The target was a type II toxin-antitoxin system PemK/MazF family toxin from Actinomycetes.

Target sequence: MSVPVYAGGIYYVVDDKLRLIPDEERQLHDTRRPVLVVTGSTANGDIRWPFVLACPISGSTSRKTRYDVQLAAGQGGVTKKCWIRVPAVQPLMKDVLGDRLGTLEERLLSQVQARLAQYLGMIDDNTG

Starting antibody Fv, numbered sequentially along each chain: VH: QITLKESGPTLVKPTQTLTLTCTFSGFSLNKSYIAVSWIRQPPGKALEWLASIDGADNKFYNPSLKSRLTVTKDTSKNQVVLTMTNMDPVDTATYYCARELITSFDYWGQGTLVTVSS VL: DIQMTQSPSSLSTSVGDRVTITCRASQDVDYNLAWYQQKPGKAPKLLIYDASRLRSGVASRFSGSGSGTDFTFTISSLQPEDVATYFCQQGYGSTSTFGQGTKLEIK

Predicted complex (target, then binder):
Amino acid sequence: MSVPVYAGGIYYVVDDKLRLIPDEERQLHDTRRPVLVVTGSTANGDIRWPFVLACPISGSTSRKTRYDVQLAAGQGGVTKKCWIRVPAVQPLMKDVLGDRLGTLEERLLSQVQARLAQYLGMIDDNTG
Amino acid sequence: QITLKESGPTLVKPTQTLTLTCTFSGFSLNKSYIAVSWIRQPPGKALEWLASIDGADNKFYNPSLKSRLTVTKDTSKNQVVLTMTNMDPVDTATYYCARELITSFDYWGQGTLVTVSS
Amino acid sequence: DIQMTQSPSSLSTSVGDRVTITCRASQDVDYNLAWYQQKPGKAPKLLIYDASRLRSGVASRFSGSGSGTDFTFTISSLQPEDVATYFCQQGYGSTSTFGQGTKLEIK
Repeated sequence: MSVPVYAGGIYYVVDDKLRLIPDEERQLHDTRRPVLVVTGSTANGDIRWPFVLACPISGSTSRKTRYDVQLAAGQGGVTKKCWIRVPAVQPLMKDVLGDRLGTLEERLLSQVQARLAQYLGMIDDNTG
Repeated sequence: QITLKESGPTLVKPTQTLTLTCTFSGFSLNKSYIAVSWIRQPPGKALEWLASIDGADNKFYNPSLKSRLTVTKDTSKNQVVLTMTNMDPVDTATYYCARELITSFDYWGQGTLVTVSS
Repeated sequence: DIQMTQSPSSLSTSVGDRVTITCRASQDVDYNLAWYQQKPGKAPKLLIYDASRLRSGVASRFSGSGSGTDFTFTISSLQPEDVATYFCQQGYGSTSTFGQGTKLEIK
């Protein structure tokens, strides 16, 4: 079974497959959590390659940082205010990606990409 | 040294189209997290963001002005071009181009005053 | 559309005084808030980004704080060269908007 995988795609993943920010509680009745795929089209589209990188999306503000990106209800298909937890970016097997909720608009995806690059140390904040 | 400089006409008649060019140096417009943006300021008034274009060629426009604005780039010349149609005297302002890094404008051109008068 | 409301619109105070300017966003912008200084006839100069991060080369008397909707800009000890207009700016989401500005003068 293949679900089309896109950068900026938001997918459900079974909650137990994810590592979460410390102190973030798992809800007993929530069996799945949205994630944002951040890998590029080459890796996403390669049927011989099993991995993506994805960021969990959470309504929790536990240890929230400037790298986290807020989503309002309706953005990317989410139903309530939540945050893309960029510091929790992690590899996932493509086959654990469930139903797609939606796709993030280009400006928000660009902000996530920028915060990820900043988190990785690829942007020199001291220029000028 | 990162620099940006605006060029174009300083006097425009009502209904005409304004075309402004931003020529920049000291950085490459080749990443989605770097953009060149146009911001204007009427004399004595607040700054108003107009448009942005990033290194991935994504374009963003102020929704209240979107029908009048076009932004493009020529990376071989390190230039970004703003076109604004149907100019009106209320559009008289200093027009700036600026580098946008992530969410803020860290380098600005000196600005060019554009006067719209009949 | 996210509106930025600055207070006060003007301020006159003395060299050495602590200056405080506030900015309120109509919607939660997290940390995506910047502060600029603009002197007459000049382009704005970025002082603070990500609400509280001081740009390299900016004097340490300038600081910013806040997140979400309420933000504060502070000059710990006003200097004569700080006479200017100060603007906040949000860059969250698909738009960017500026506050109306605060004109700072010395008595």

All structures and changes in binding described here were predicted rather than measured.

For light R53K, predicted binding held steady against the starting design, which remained the reference. The CDR-L2 arginine had rested against target R66 despite their like charges, and lysine lay against the same residue. The swap kept a long, positive side chain there, which may be why it mattered so little.

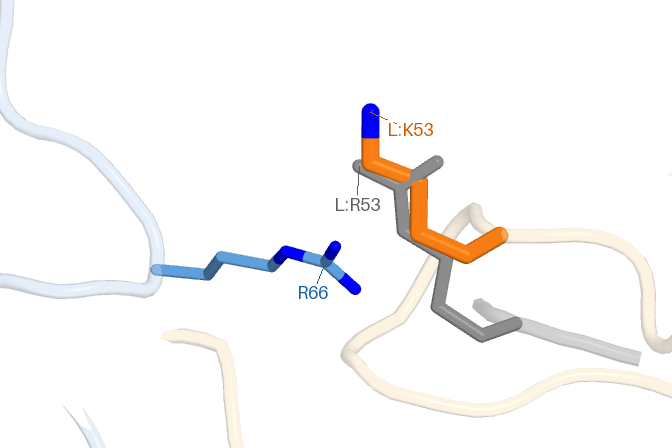
Light R53K beside target R66, with the old side chain in gray, the new one in orange and the target residue in blue. Only one of the repeated predictions is pictured each time, with dashes for its possible hydrogen bonds; the description keeps to bonds found in a majority of the models.

The light D28W mutant fell far short of the reference in predicted binding. In CDR-L1, the aspartate had formed a salt bridge with target K81 and both hydrogen-bonded to and packed against target Q70. The tryptophan could not be placed reliably, but a bulky, neutral ring would have had no way to replace that charge pair.

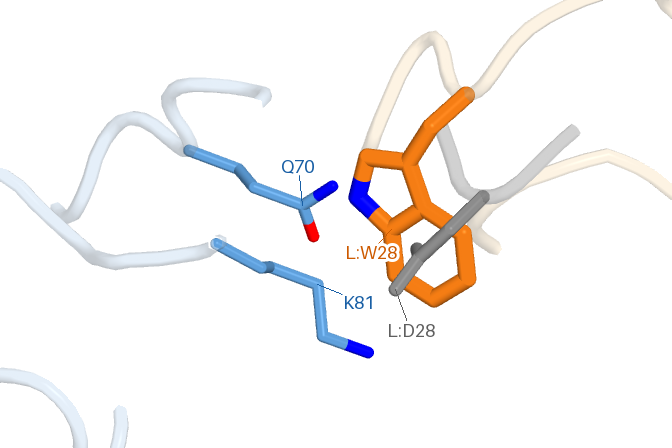
Light D28W with target Q70 and K81.

The computed effect of light S94W on binding was unfavorable. This CDR-L3 serine had sat against target R107. Tryptophan may have been too large for the space, although its position was too uncertain to confirm that.

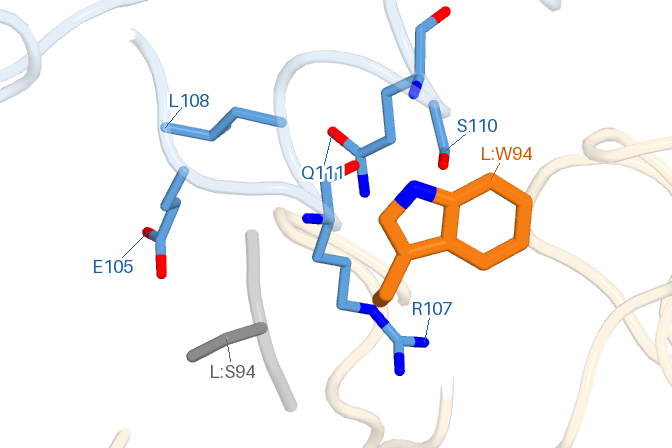
Light S94W laid onto the reference pose, with target E105, R107, L108, S110 and Q111.

Taken as a pair, heavy S52T + light G93V was expected to bind about as tightly as the reference, and was not kept. Heavy S52 in CDR-H2 had only grazed target R107, and threonine made no lasting contact. In CDR-L3, the glycine's backbone hydrogen bonds to target R107 and Q111 gave way to valine packing against target L108, possibly an even trade.

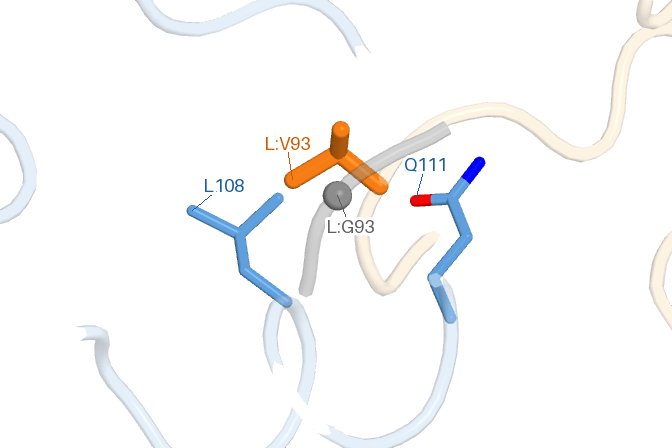
Light G93V with target L108 and Q111.

The light D28A change seemed to hurt predicted binding. It removed the carboxylate that had paired with target K81 next to Q70, and no dependable pose emerged for the alanine. Since both a small and a large neutral residue did worse here, the lost charge was a likelier common cause than bulk.

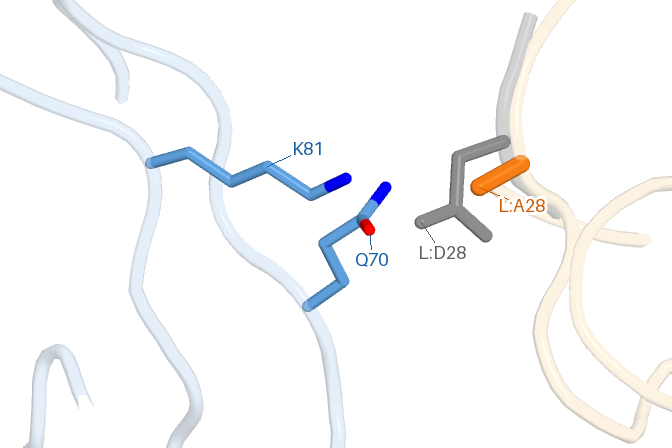
Light D28A with target Q70 and K81.

As far as modelled binding went, light Y31H + N32E was neutral, so the reference stood. In CDR-L1, tyrosine had leaned on target T65 and R66, while histidine kept the R66 packing and hydrogen-bonded to its backbone. Glutamate turned the asparagine's hydrogen bond with target R115 into a salt bridge. Losses nearby may have offset this: light D30 gave up its hydrogen bond to target Q70, and light D50 its packing against target R66.

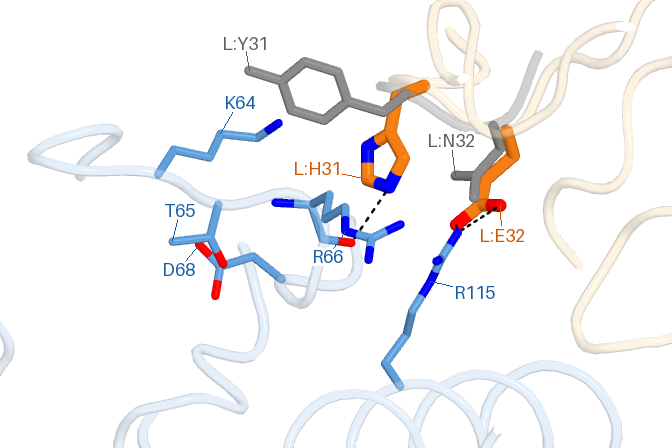
Light Y31H + N32E with target K64, T65, R66, D68 and R115.

For light V29I, predicted binding was higher, and this mutant became the reference. Neither residue at this CDR-L1 position touched the target consistently. Elsewhere, heavy D106 and light R55 came to rest against target N126, while light D30 lost its hydrogen bond to target Q70 and light D50 its packing against target R66. The extra methyl group may have adjusted the loop from within, but the contacts did not clearly explain the gain.

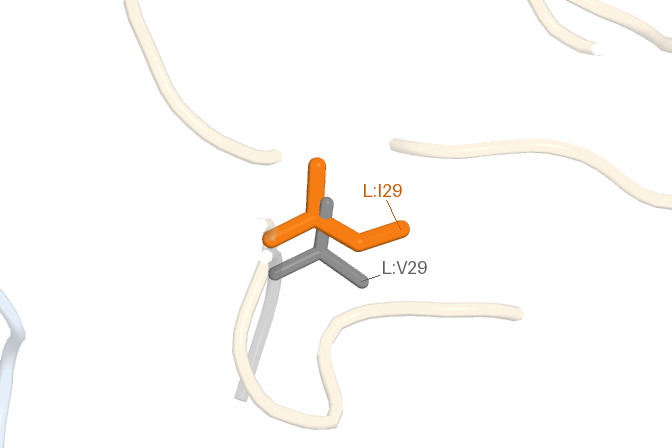
Light V29I, with no target residue near enough to be drawn.

The light S52D mutant outperformed the reference in computed binding and was carried forward. The CDR-L2 serine had made no steady contact, whereas aspartate formed a salt bridge with target R66. Light D50 lost its own bridge to that arginine, light R53 stopped pressing against it, and heavy D106 left target N126. Target R66 had thus changed partners, plausibly finding a better-placed acid and less crowding by a like charge.

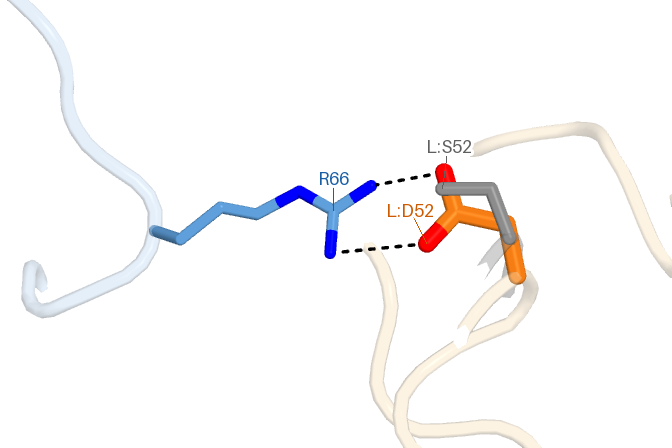
Light S52D with target R66.

Heavy I102V had essentially no effect on predicted binding and was left behind. The CDR-H3 isoleucine had lain against A114 and R115 on a target helix. Valine kept those contacts and added target Q118, while light N32 gained a hydrogen bond to target R115. The smaller hydrophobic side chain apparently covered this patch about equally well.

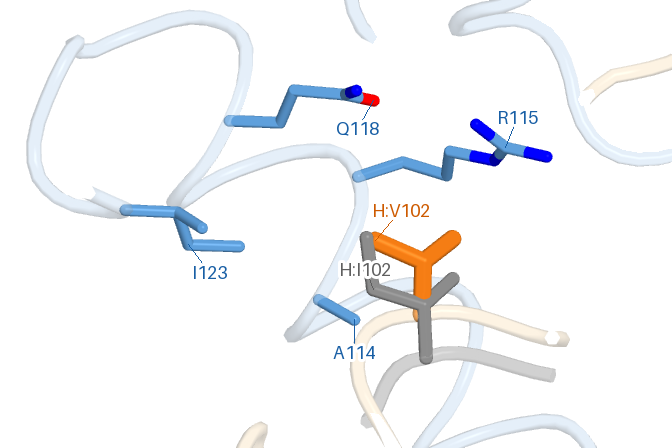
Heavy I102V with target A114, R115, Q118 and I123.

Taken together, heavy D54N + light Y92W was expected to bind more tightly than the reference, and both changes were kept. In CDR-H2, asparagine hydrogen-bonded to target S110, which aspartate had only brushed. In CDR-L3, tryptophan retained the tyrosine's hydrogen bond to the target Q70 backbone, lost the one to Q75, and spread across target Q70, L71, A72 and Q75. Either the broader ring or the new polar contact could have helped, as neither change was tested alone.

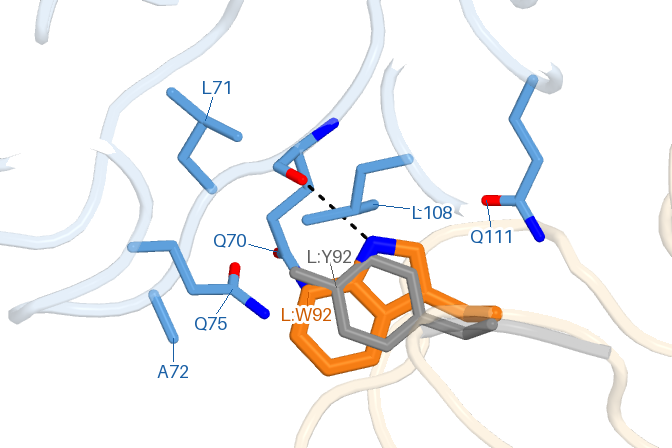
Light Y92W with target residues including Q70, L71, A72 and Q75.

The light G93P change appeared to hurt predicted binding badly. Glycine in this reference had only skimmed target R107, L108 and Q111. Proline made a backbone hydrogen bond to target Q111, and other light-chain contacts appeared, but heavy E100 lost its salt bridge to target R107. Heavy F60 and T103 also came away from target E106 and Q111, respectively. Since valine had been tolerated in an earlier pair, proline's rigid backbone may have been what disturbed the heavy chain's fit.

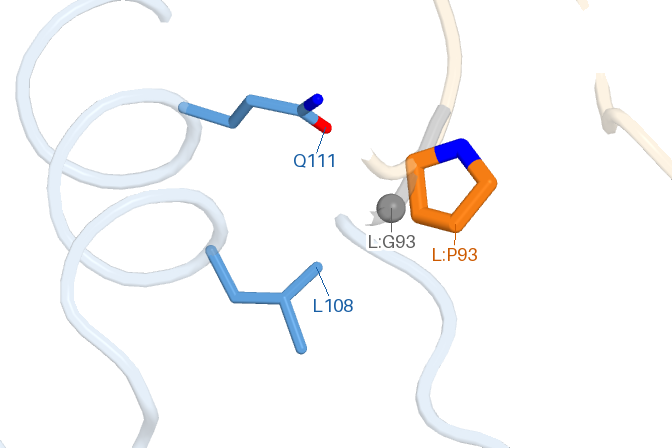
Light G93P with target L108 and Q111.

In terms of computed binding, heavy F60R + light G93R was strongly detrimental. The CDR-H2 phenylalanine had covered target E106 and R107, whereas arginine touched only R107. Light R93 made a backbone hydrogen bond to that same residue, but the heavy E100 salt bridge and the packing of heavy T103 on target Q111 were again lost. Extra positive charge around target R107 was a plausible cause, though the blame could not be divided between the changes.

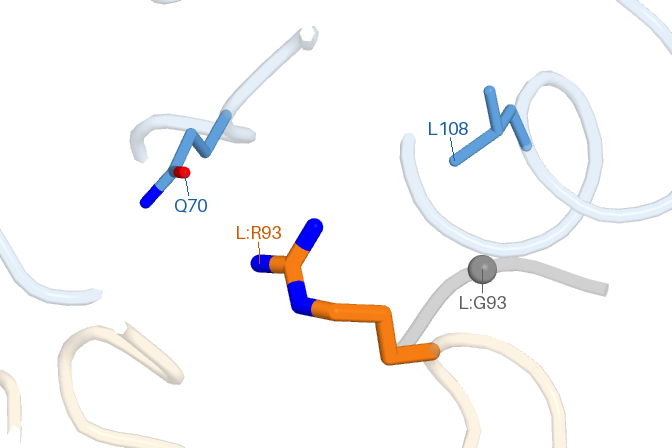
Light G93R with target Q70 and L108.

For heavy I102L + light Y31F, predicted binding rose, making this the new reference. Leucine kept the isoleucine's contacts with target A114, R115 and I123 and also reached Q118. Phenylalanine stayed against target R66 and added R115. A closer nonpolar fit may have been responsible, but neither change was isolated, and valine at heavy 102 had also reached target Q118 without benefit.

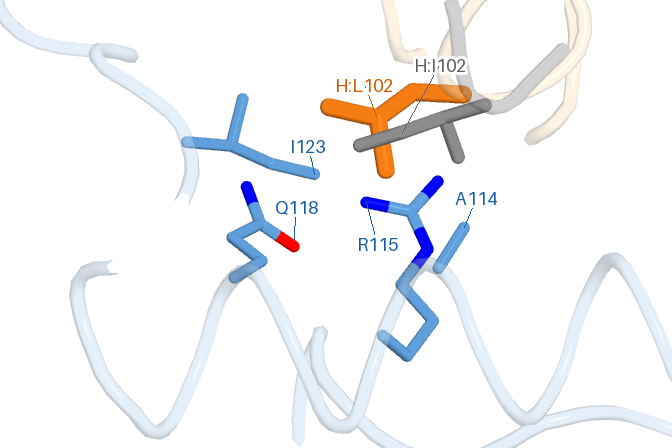
Heavy I102L with target A114, R115, Q118 and I123.

The light D30A mutant underperformed the reference by a wide margin in modelled binding. This CDR-L1 aspartate had formed a salt bridge with target K64, hydrogen-bonded to target W83 and rested against target Q70. Alanine retained only a faint touch on Q70, and light F31 slipped off target R115. A methyl group could supply neither the charge nor the hydrogen bond, which probably explained the drop.

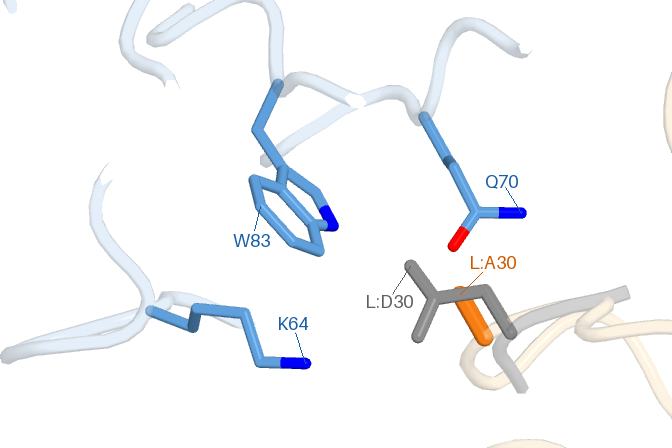
Light D30A with target K64, Q70 and W83.

The predicted effect of light N32D on binding was unfavorable. Asparagine had scarcely reached target R115 in this reference, and aspartate formed a salt bridge with it, but light D30 lost its hydrogen bond to target W83. The new bridge may have cost more at the neighboring site than it returned. Glutamate here had likewise bridged to target R115, in a pair that brought no net gain.

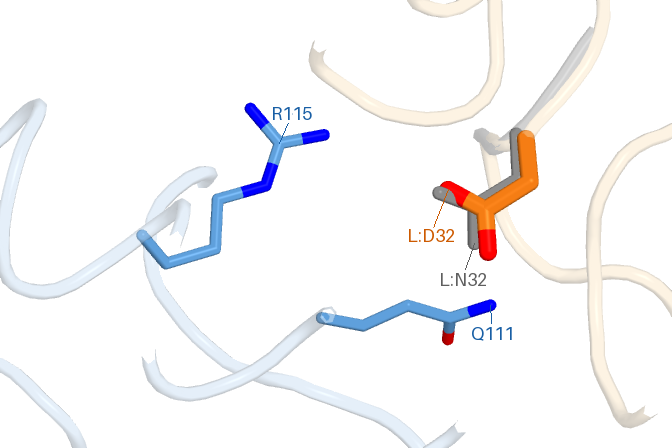
Light N32D with target Q111 and R115.

In combination, heavy S32Q + light D30I was expected to bind far less tightly than the reference. In CDR-H1, glutamine traded the serine's hydrogen bond with target Q113 for an added one to target S110, and packed against both. Isoleucine lost the salt bridge to target K64 and hardly met target Q70 or W83, while light D28, light F31 and heavy W49 also shed contacts. Given the light D30A result, removing that aspartate was the likelier cause, and the glutamine's own effect remained unknown.

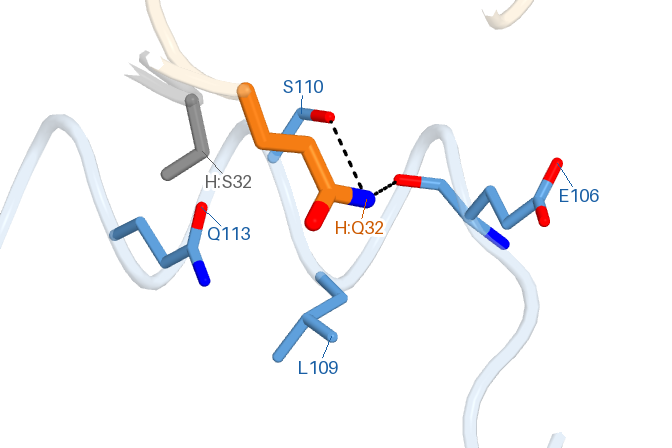
Heavy S32Q with target E106, L109, S110 and Q113.

The best design overall carried heavy D54N + I102L and light V29I + Y31F + S52D + Y92W. Its predicted binding was far better than that of the start, and its interface was modelled with confidence.

Final sequence: VH: QITLKESGPTLVKPTQTLTLTCTFSGFSLNKSYIAVSWIRQPPGKALEWLASINGADNKFYNPSLKSRLTVTKDTSKNQVVLTMTNMDPVDTATYYCARELLTSFDYWGQGTLVTVSS VL: DIQMTQSPSSLSTSVGDRVTITCRASQDIDFNLAWYQQKPGKAPKLLIYDADRLRSGVASRFSGSGSGTDFTFTISSLQPEDVATYFCQQGWGSTSTFGQGTKLEIK

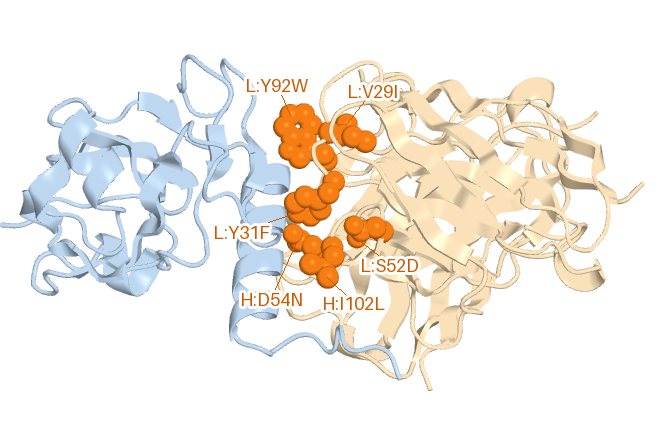
The whole final complex, with the target in pale blue, the binder in pale orange and side chains that differ from the start as orange spheres.

Overall, the predictions favored well-placed acids facing this target's basic residues: light D28 at target K81, light D30 at K64, light D52 at R66, light D50 at R115 and heavy E100 at R107. Single changes supported light D28, D30 and D52 most directly. More acid was not always better, as light N32D showed.

Around those charges, they favored aromatic and aliphatic packing, with light W92 across target Q70, L71, A72 and Q75, light F31 against target R66 and R115, and heavy L102 alongside heavy Y33 on the target's A114 and I123 patch. Heavy N54 supplied a neutral hydrogen-bonding partner for target S110. The changes in this group were supported only as pairs, whereas isoleucine at light 29 helped alone without steady target contact.

The predictions argued against removing the acid at light 28 or 30, placing proline at light 93 or tryptophan at light 94, and introducing arginines together at heavy 60 and light 93, near target R107.